Antibody variants against the sulfur carrier protein ThiS

The target was the bacterial sulfur carrier protein ThiS.

Target sequence (residues cited without a prefix): MNILLNGQPTTLPETATVLTAVEHLHGSSLAQEDTRRGIAIARNQTVIPRSTWQDTPLAEGDTLEVITAVQGG

Starting antibody Fv (H: for heavy and L: for light, each chain numbered sequentially): VH: QVQLKESGPGLVAPSQSLSITCTVSGFSLTDYTVNWIRQPPGKGLEWLGMIFSGGITRYNSALKSRLSITKDNSKSQVFLKMNSLQTDDTARYYCARTNDESSPEGYFGYWGQGTLVTVSA VL: DIQMTQTTSSLSASLGDRVTISCRASHDVHNNLNWYQQKPDGTLKLLIYYTDNLQSGVPSRFSGSGSGTDYSLTISNLEQEDVATYFCQQEFYLPLTFGGGTKLEIK

Backbone model:
Amino acid sequence: MNILLNGQPTTLPETATVLTAVEHLHGSSLAQEDTRRGIAIARNQTVIPRSTWQDTPLAEGDTLEVITAVQGG
Amino acid sequence: QVQLKESGPGLVAPSQSLSITCTVSGFSLTDYTVNWIRQPPGKGLEWLGMIFSGGITRYNSALKSRLSITKDNSKSQVFLKMNSLQTDDTARYYCARTNDESSPEGYFGYWGQGTLVTVSA
Amino acid sequence: DIQMTQTTSSLSASLGDRVTISCRASHDVHNNLNWYQQKPDGTLKLLIYYTDNLQSGVPSRFSGSGSGTDYSLTISNLEQEDVATYFCQQEFYLPLTFGGGTKLEIK
């Protein structure tokens, strides 16, 4: 399954959820527990509550955006 | 202790419906995906479908028209229903949980013992 | 549907041997390849997930390798308790699919 994650083409298993995409960033600080407290995820421009990340399956062509809690930009 | 146990009818007549209950303990169905897999006698394994922790389902497309997977989180039970049984639906039916809290949701870290369902007149 | 092929359906080996079981996918599964052990009584157990990660509680004599379409399970120092049927399973495409199994016997 192919999605856009922060604008980057990303290939994930067809069983993937929003949590899968967050964990795909494991080599970045965004996937770690401390950084996950400070982020939000938008799927196709809709914010997905953190408590439902594992409950929200992804589909081919989804766009996920990571939004930090700090409003600096 | 993570445990899953399937409970089914044993013997079912052709054209009838199958209902199997997977009773789980040691974890919450609100946290984990559960899969259903079957194995005809002497044959390989066939994935039937899954129910995500939030209740969304995915089915094997070959069986989708006949399958329904539901759950009751408060009773720690997952239900498999299959309509229009044929003799080739004879199999051992397993429920299985994903490993740990992490994704992906498509590998089976914990298995029930399976329950044999025989479809025969 | 993705076809998973285990060309060896039955394998006989001696205690202490190193055994390798092969699995080929019809399409690239991007290392999303798992291995299961089924004992003669029908009980199933996850051995290896994501190509080469050993499941907790599985002896270190089990290992996995591969990429793309070609994957292998290796059992070093074969023991009597390893008498079982071994299945590969891909988790990249739906429906999830299994190989046909390789039955391991001790001669």

All structures and binding outcomes described here were computed, and none was measured.

Mutant 1. On this prediction, H:S103H+L:E91F+L:L94N made binding weaker than in the starting antibody. H:S103, in CDR-H3, had lain against T20 of a target helix and hydrogen-bonded to it. In CDR-L3, L:E91 had only grazed P13 and T15, while L:L94 had rested on E14 and made a backbone hydrogen bond to it. The mutant could not be placed reliably on the target. The larger histidine may have crowded the helix, or asparagine may have been a poor substitute for leucine's nonpolar surface. The starting antibody remained the working design.

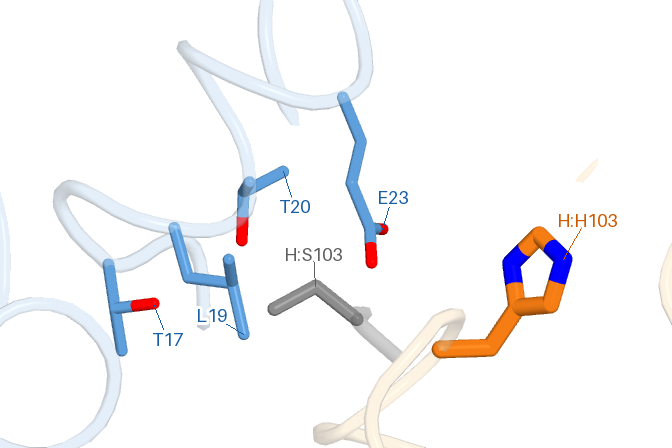
The H:S103H change near T17, L19, T20 and E23, with the old side chain in gray, the new one in orange and target residues in blue. Throughout, dashed lines are the polar contacts of just the one model drawn; the description keeps to bonds found in a majority of the models.

Mutant 2. For the H:E101L+H:S102N+L:N32R variant, the predicted affinity held about steady. Position H:101 in CDR-H3 made no lasting contact with either side chain. H:N102 lay against Q54, whereas the serine had just brushed E23, and L:R32 in CDR-L1 settled onto P13, which the asparagine had scarcely reached. Elsewhere, the hydrogen bonds from H:D31 to Q54 and from H:S103 to T20 disappeared, as did the contact of H:M50 with T15. Gains and losses appeared to cancel, and the changes were not kept.

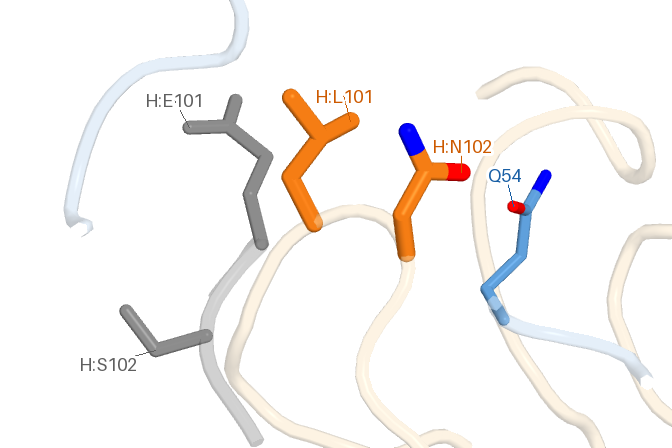
H:S102N and H:E101L with Q54, the old binder superimposed on the new pose.

Mutant 3. The bottom line on H:F52G+H:S53G+H:G106L was poorer predicted binding. In CDR-H2, the ring of H:F52 had covered T17 and P57, and H:S53 had hydrogen-bonded to D55. H:G106 in CDR-H3 had been in marginal contact with T15. No dependable model of the complex emerged. Glycine offers neither a ring nor a hydroxyl and makes a loop more flexible, so damage to CDR-H2 was a plausible cause, although the added leucine could also have interfered. The working design stayed as it was.

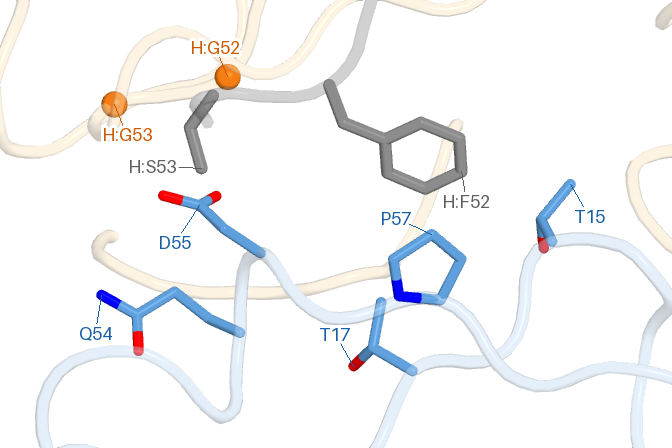
H:F52G and H:S53G beside T15, T17, Q54, D55 and P57.

Mutant 4. As modelled, H:S53F+H:S102E weakened binding and was set aside. Phenylalanine removed the hydroxyl with which H:S53 could bond to D55 and put a large nonpolar ring in its place. Glutamate brought a negative charge to H:102, which had been just within reach of the acidic E23. Either mismatch could have accounted for the loss, but the mutant's position on the target was too uncertain to tell.

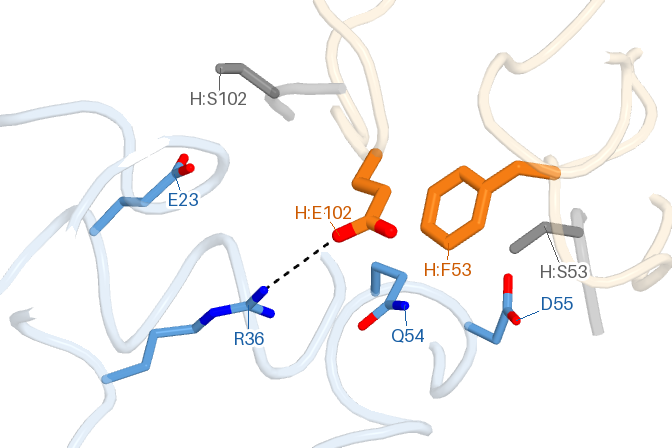
H:S53F and H:S102E with E23, R36, Q54 and D55.

Mutant 5. With H:F52Y+H:S53T+L:H30K, the predicted affinity improved. H:Y52 preserved the ring contacts with T17 and P57 and added a hydrogen bond to the backbone of T15, a natural use for tyrosine's hydroxyl. H:T53 kept the hydrogen bond to D55 and, being a methyl group larger than serine, also leaned on Q54. Neither histidine nor lysine at L:30 in CDR-L1 engaged the target steadily. The gain therefore probably came from CDR-H2, where both changes extended the existing contacts. This mutant became the working design.

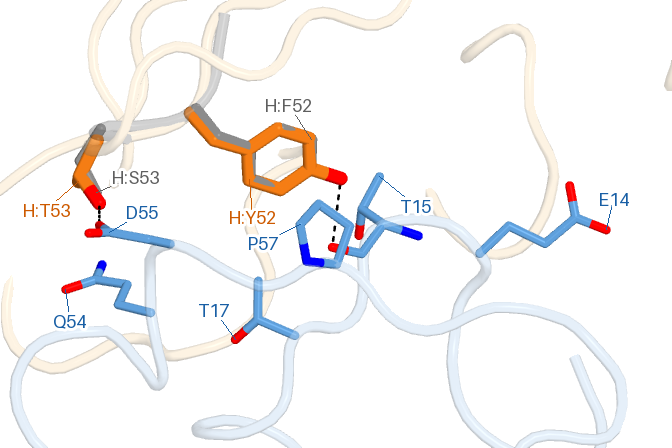
H:F52Y and H:S53T among E14, T15, T17, Q54, D55 and P57.

Mutant 6. The verdict on H:P104F+L:Y93F was much poorer predicted binding. In the working design, H:P104 of CDR-H3 lightly touched T15 and T20, and L:Y93 of CDR-L3 lay against E14. The mutant had no well-defined binding position. Exchanging a compact proline for a large aromatic residue may have reshaped or crowded CDR-H3, while the light-chain change removed a polar hydroxyl from a residue next to a glutamate. Their effects could not be separated, and neither was kept.

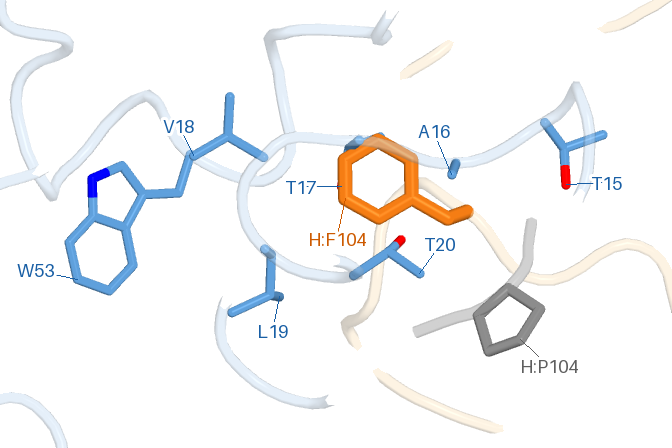
H:P104F near T15, A16, T17, L19, T20 and W53, with the mutant laid onto the earlier design's pose.

Mutant 7. On this prediction, H:Y52F+H:T53S made binding far weaker. It restored the original CDR-H2 while leaving L:K30 in place, removing the hydroxyl that could reach the T15 backbone and the extra bulk beside Q54. The complex could no longer be modelled with confidence. This supported the tyrosine and threonine, as a pair, as the source of the gain in mutant 5, and both were retained. The contacts did not explain why the fall was so steep, since the starting antibody had docked with the same loop.

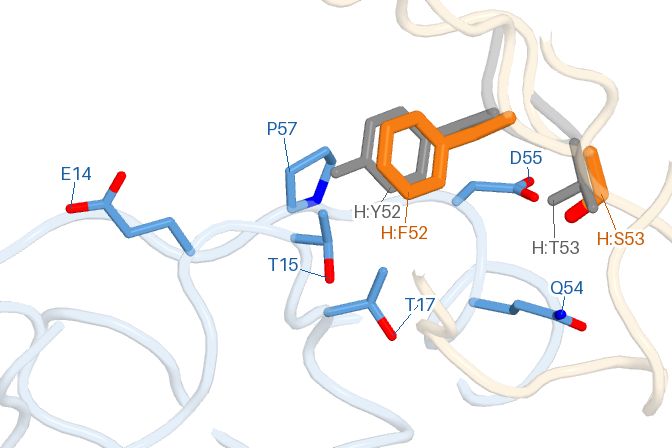
H:Y52F and H:T53S near E14, T15, T17, Q54, D55 and P57, with the mutant laid onto the earlier design's pose.

Mutant 8. For the H:S103L+L:L94E variant, the computed affinity declined sharply. H:S103 had been resting on T20 and hydrogen-bonding to E23, a bond that a leucine side chain cannot make. L:L94 had lain across E14 and T15, with a backbone hydrogen bond to E14, and a glutamate there risked repulsion between like charges. No reliable complex was obtained, and the changes were dropped. As in mutant 1, these two positions had been altered together, so either could have been responsible.

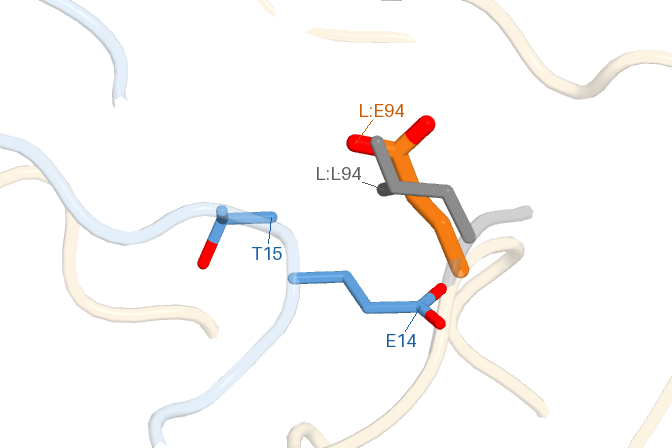
L:L94E next to E14 and T15.

Mutant 9. The bottom line on H:S103T+L:F92S was a large loss of predicted binding. The ring of L:F92 in CDR-L3 had spread over T11, L12 and P13, where a target strand runs into a loop, and its backbone had hydrogen-bonded to that of E14. Serine is too small and polar to replace such a surface. Threonine at H:103 kept a hydroxyl, but its branch may have fitted poorly near T20 and E23. The mutant's placement was unresolved, leaving both explanations open, and the working design was unchanged.

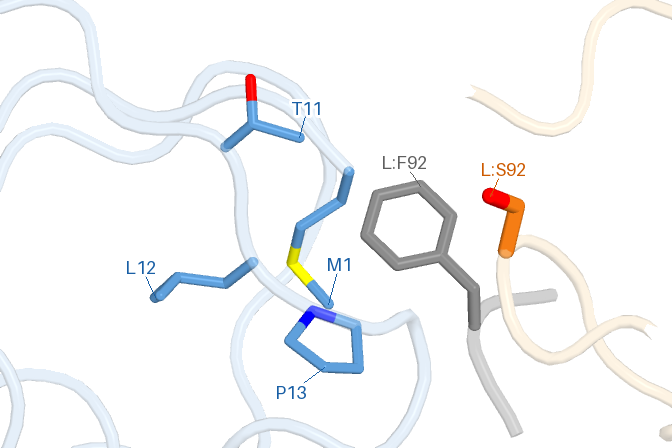
L:F92S with M1, T11, L12 and P13.

Mutant 10. According to the calculation, H:G54S+H:E105G made binding weaker. H:S54 in CDR-H2 preserved glycine's backbone hydrogen bond to D55 and added close contact with that residue. In CDR-H3, H:E105 had skimmed T15, T17 and Q54, whereas the glycine reached only T15. These small differences did not clearly explain the decline. Removing a glycine from one loop may have strained it, or adding one to the other may have loosened it. Neither change was carried forward.

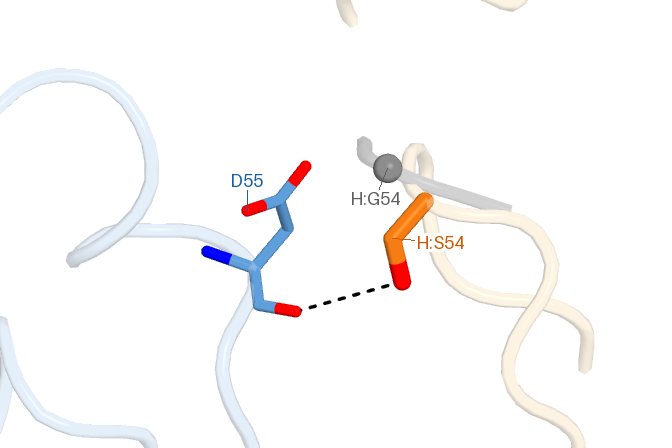
H:G54S beside D55.

Mutant 11. With H:T98G+H:S102W+L:F92L, the predicted affinity fell steeply. Neither H:T98 nor H:S102 had a persistent target contact in the working design, while L:F92 covered T11, L12 and P13. The mutant did not settle into a credible complex and was discarded. Leucine offered less surface than the ring it replaced, but the CDR-H3 changes could also have mattered, because residues that do not touch the target can still set the shape of a loop that does.

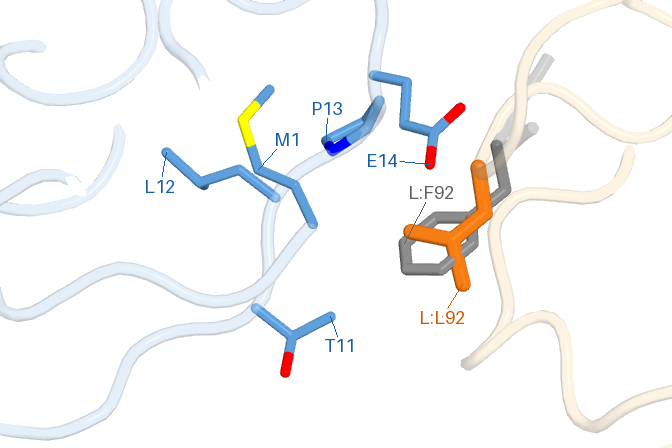
L:F92L near M1, T11, L12, P13 and E14.

Mutant 12. The outcome for L:N32Y+L:E91D was improved predicted binding. L:Y32 sat against P13, which asparagine had only grazed. The shorter L:D91 kept a faint contact with P13 and no longer reached T15. Aromatic rings pair well with the ring of proline, so the tyrosine was the likelier contributor, although it was not tested alone. Arginine had also reached P13 in mutant 2, with no net gain amid losses elsewhere. Both changes entered the working design.

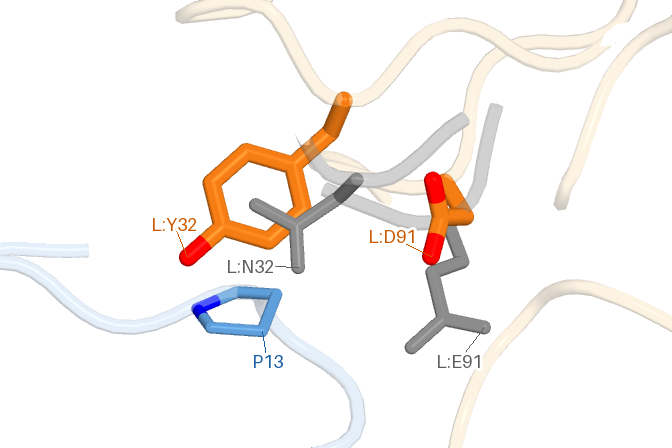
L:N32Y and L:E91D with P13.

Mutant 13. On this prediction, H:G55K+H:I56A made binding stronger. Both CDR-H2 positions kept their backbone hydrogen bonds to D55, and the small H:A56 still met D55 and P57 as isoleucine had. Nearby, H:Y52 regained contact with P57 and H:T53 with Q54, and H:P104 closed onto T15, while H:S103 lost its hydrogen bond to E23. Less bulk at H:56 may have let the antibody sit closer. Lysine may have complemented the acidic surface, although no salt bridge appeared. The pair was carried forward.

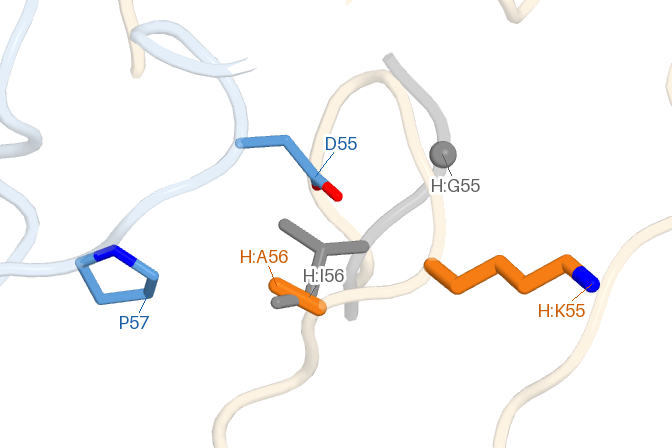
H:I56A and H:G55K next to D55 and P57.

Mutant 14. For the H:S102W+H:P104D+L:F92L variant, the modelled affinity dropped markedly. H:W102 extended beyond the serine's contact with Q54 to A31 and R36. H:D104 kept proline's backbone hydrogen bond to T15 and its contacts with T15 and T17, spread onto A16 and T20, and formed hydrogen bonds to T17 and T20. L:L92 held the backbone bond to E14 but lost the ring's contacts with T11, L12 and P13. The richer CDR-H3 contacts thus gave no sign of the outcome. Burying a charged aspartate, or accommodating tryptophan, may have cost more than they returned. The mutant was not adopted.

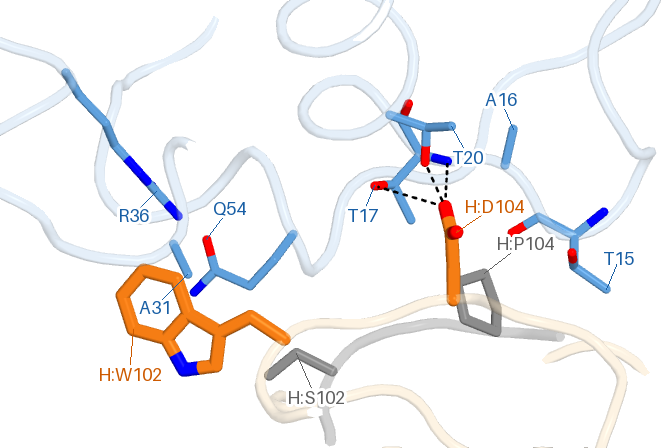
H:P104D and H:S102W with T15, A16, T17, T20, A31, R36 and Q54.

Mutant 15. The bottom line on H:E105L+L:F92L was much poorer predicted binding. H:E105 by now had no stable contact with the target, whereas L:F92 still covered T11 to P13. The mutant could not be positioned with any certainty. Besides the loss of the ring, replacing a charged residue with a hydrophobic one may have disturbed CDR-H3, though the contacts could not show this. The working design was retained.

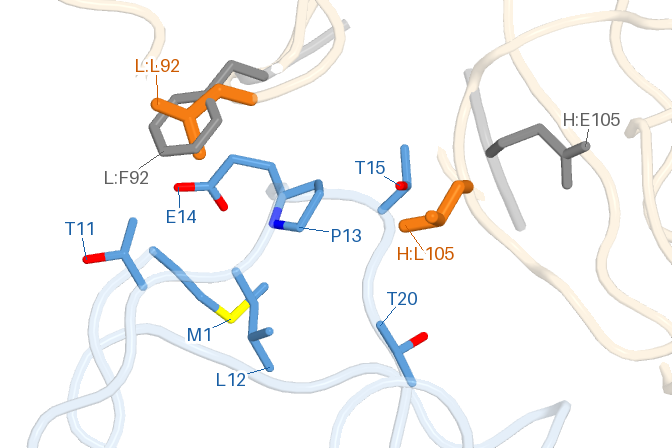
L:F92L and H:E105L with M1, T11, L12, P13, E14, T15 and T20.

Mutant 16. As modelled, H:P104L+L:F92L left binding about the same. L:L92 again kept only the backbone bond to E14. H:L104 gave up proline's contacts with T15 and T17, including the backbone hydrogen bond, and merely brushed P13 and T20. In exchange, H:S103 came against L19, made a backbone hydrogen bond to T20 and recovered its bond to E23. This grip on the helix may have offset the losses. L:F92L was therefore tolerable in at least one setting and could not by itself be blamed for mutants 11, 14 and 15. With no gain, the changes were not kept.

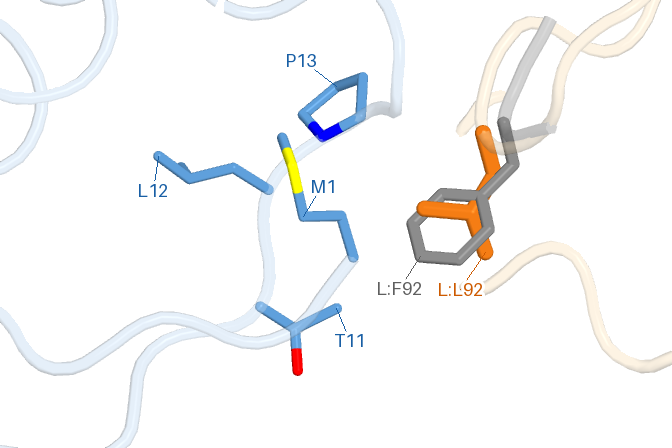
L:F92L beside M1, T11, L12 and P13.

The best design overall was mutant 13, which differed from the start by H:F52Y+H:S53T+H:G55K+H:I56A+L:H30K+L:N32Y+L:E91D. Its interface was modelled with confidence, and its predicted binding was far better than that of the starting antibody.

Final sequence: VH: QVQLKESGPGLVAPSQSLSITCTVSGFSLTDYTVNWIRQPPGKGLEWLGMIYTGKATRYNSALKSRLSITKDNSKSQVFLKMNSLQTDDTARYYCARTNDESSPEGYFGYWGQGTLVTVSA VL: DIQMTQTTSSLSASLGDRVTISCRASHDVKNYLNWYQQKPDGTLKLLIYYTDNLQSGVPSRFSGSGSGTDYSLTISNLEQEDVATYFCQQDFYLPLTFGGGTKLEIK

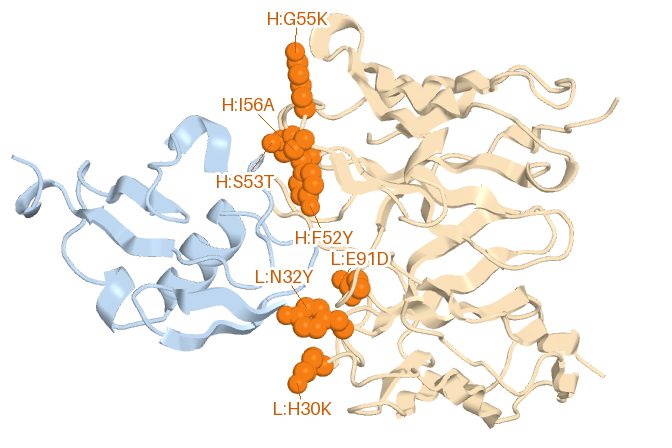
The whole final complex, with the target in pale blue, the binder in pale orange and side chains that differ from the start as orange spheres.

The predictions favored a binder that held two stretches of ThiS, T11 to T17 and Q54 to P57. CDR-H2 bridged them, doing best with tyrosine at H:52 to cover T17 and P57 and bond to the T15 backbone, paired with threonine at H:53 against Q54. Glycine, lysine and alanine at H:54 to H:56 held D55 through backbone hydrogen bonds. On the other side, the predictions favored aromatic rings at L:32 and L:92 around P13, with tyrosine at L:93 and leucine at L:94 against E14. H:M50 and H:P104 met T15, and H:R58 bonded to the E14 backbone and touched P57.

The predictions disfavored combinations that stripped the CDR-H2 side chains, enlarged H:S103, put tryptophan at H:102, made L:94 polar or added acidic residues facing this already acidic surface. Losing the ring at L:92 was tolerated only when new contacts formed elsewhere. Because changes were always made in groups, these preferences applied more firmly to the combinations than to any single residue, and added contacts alone did not ensure better predicted binding.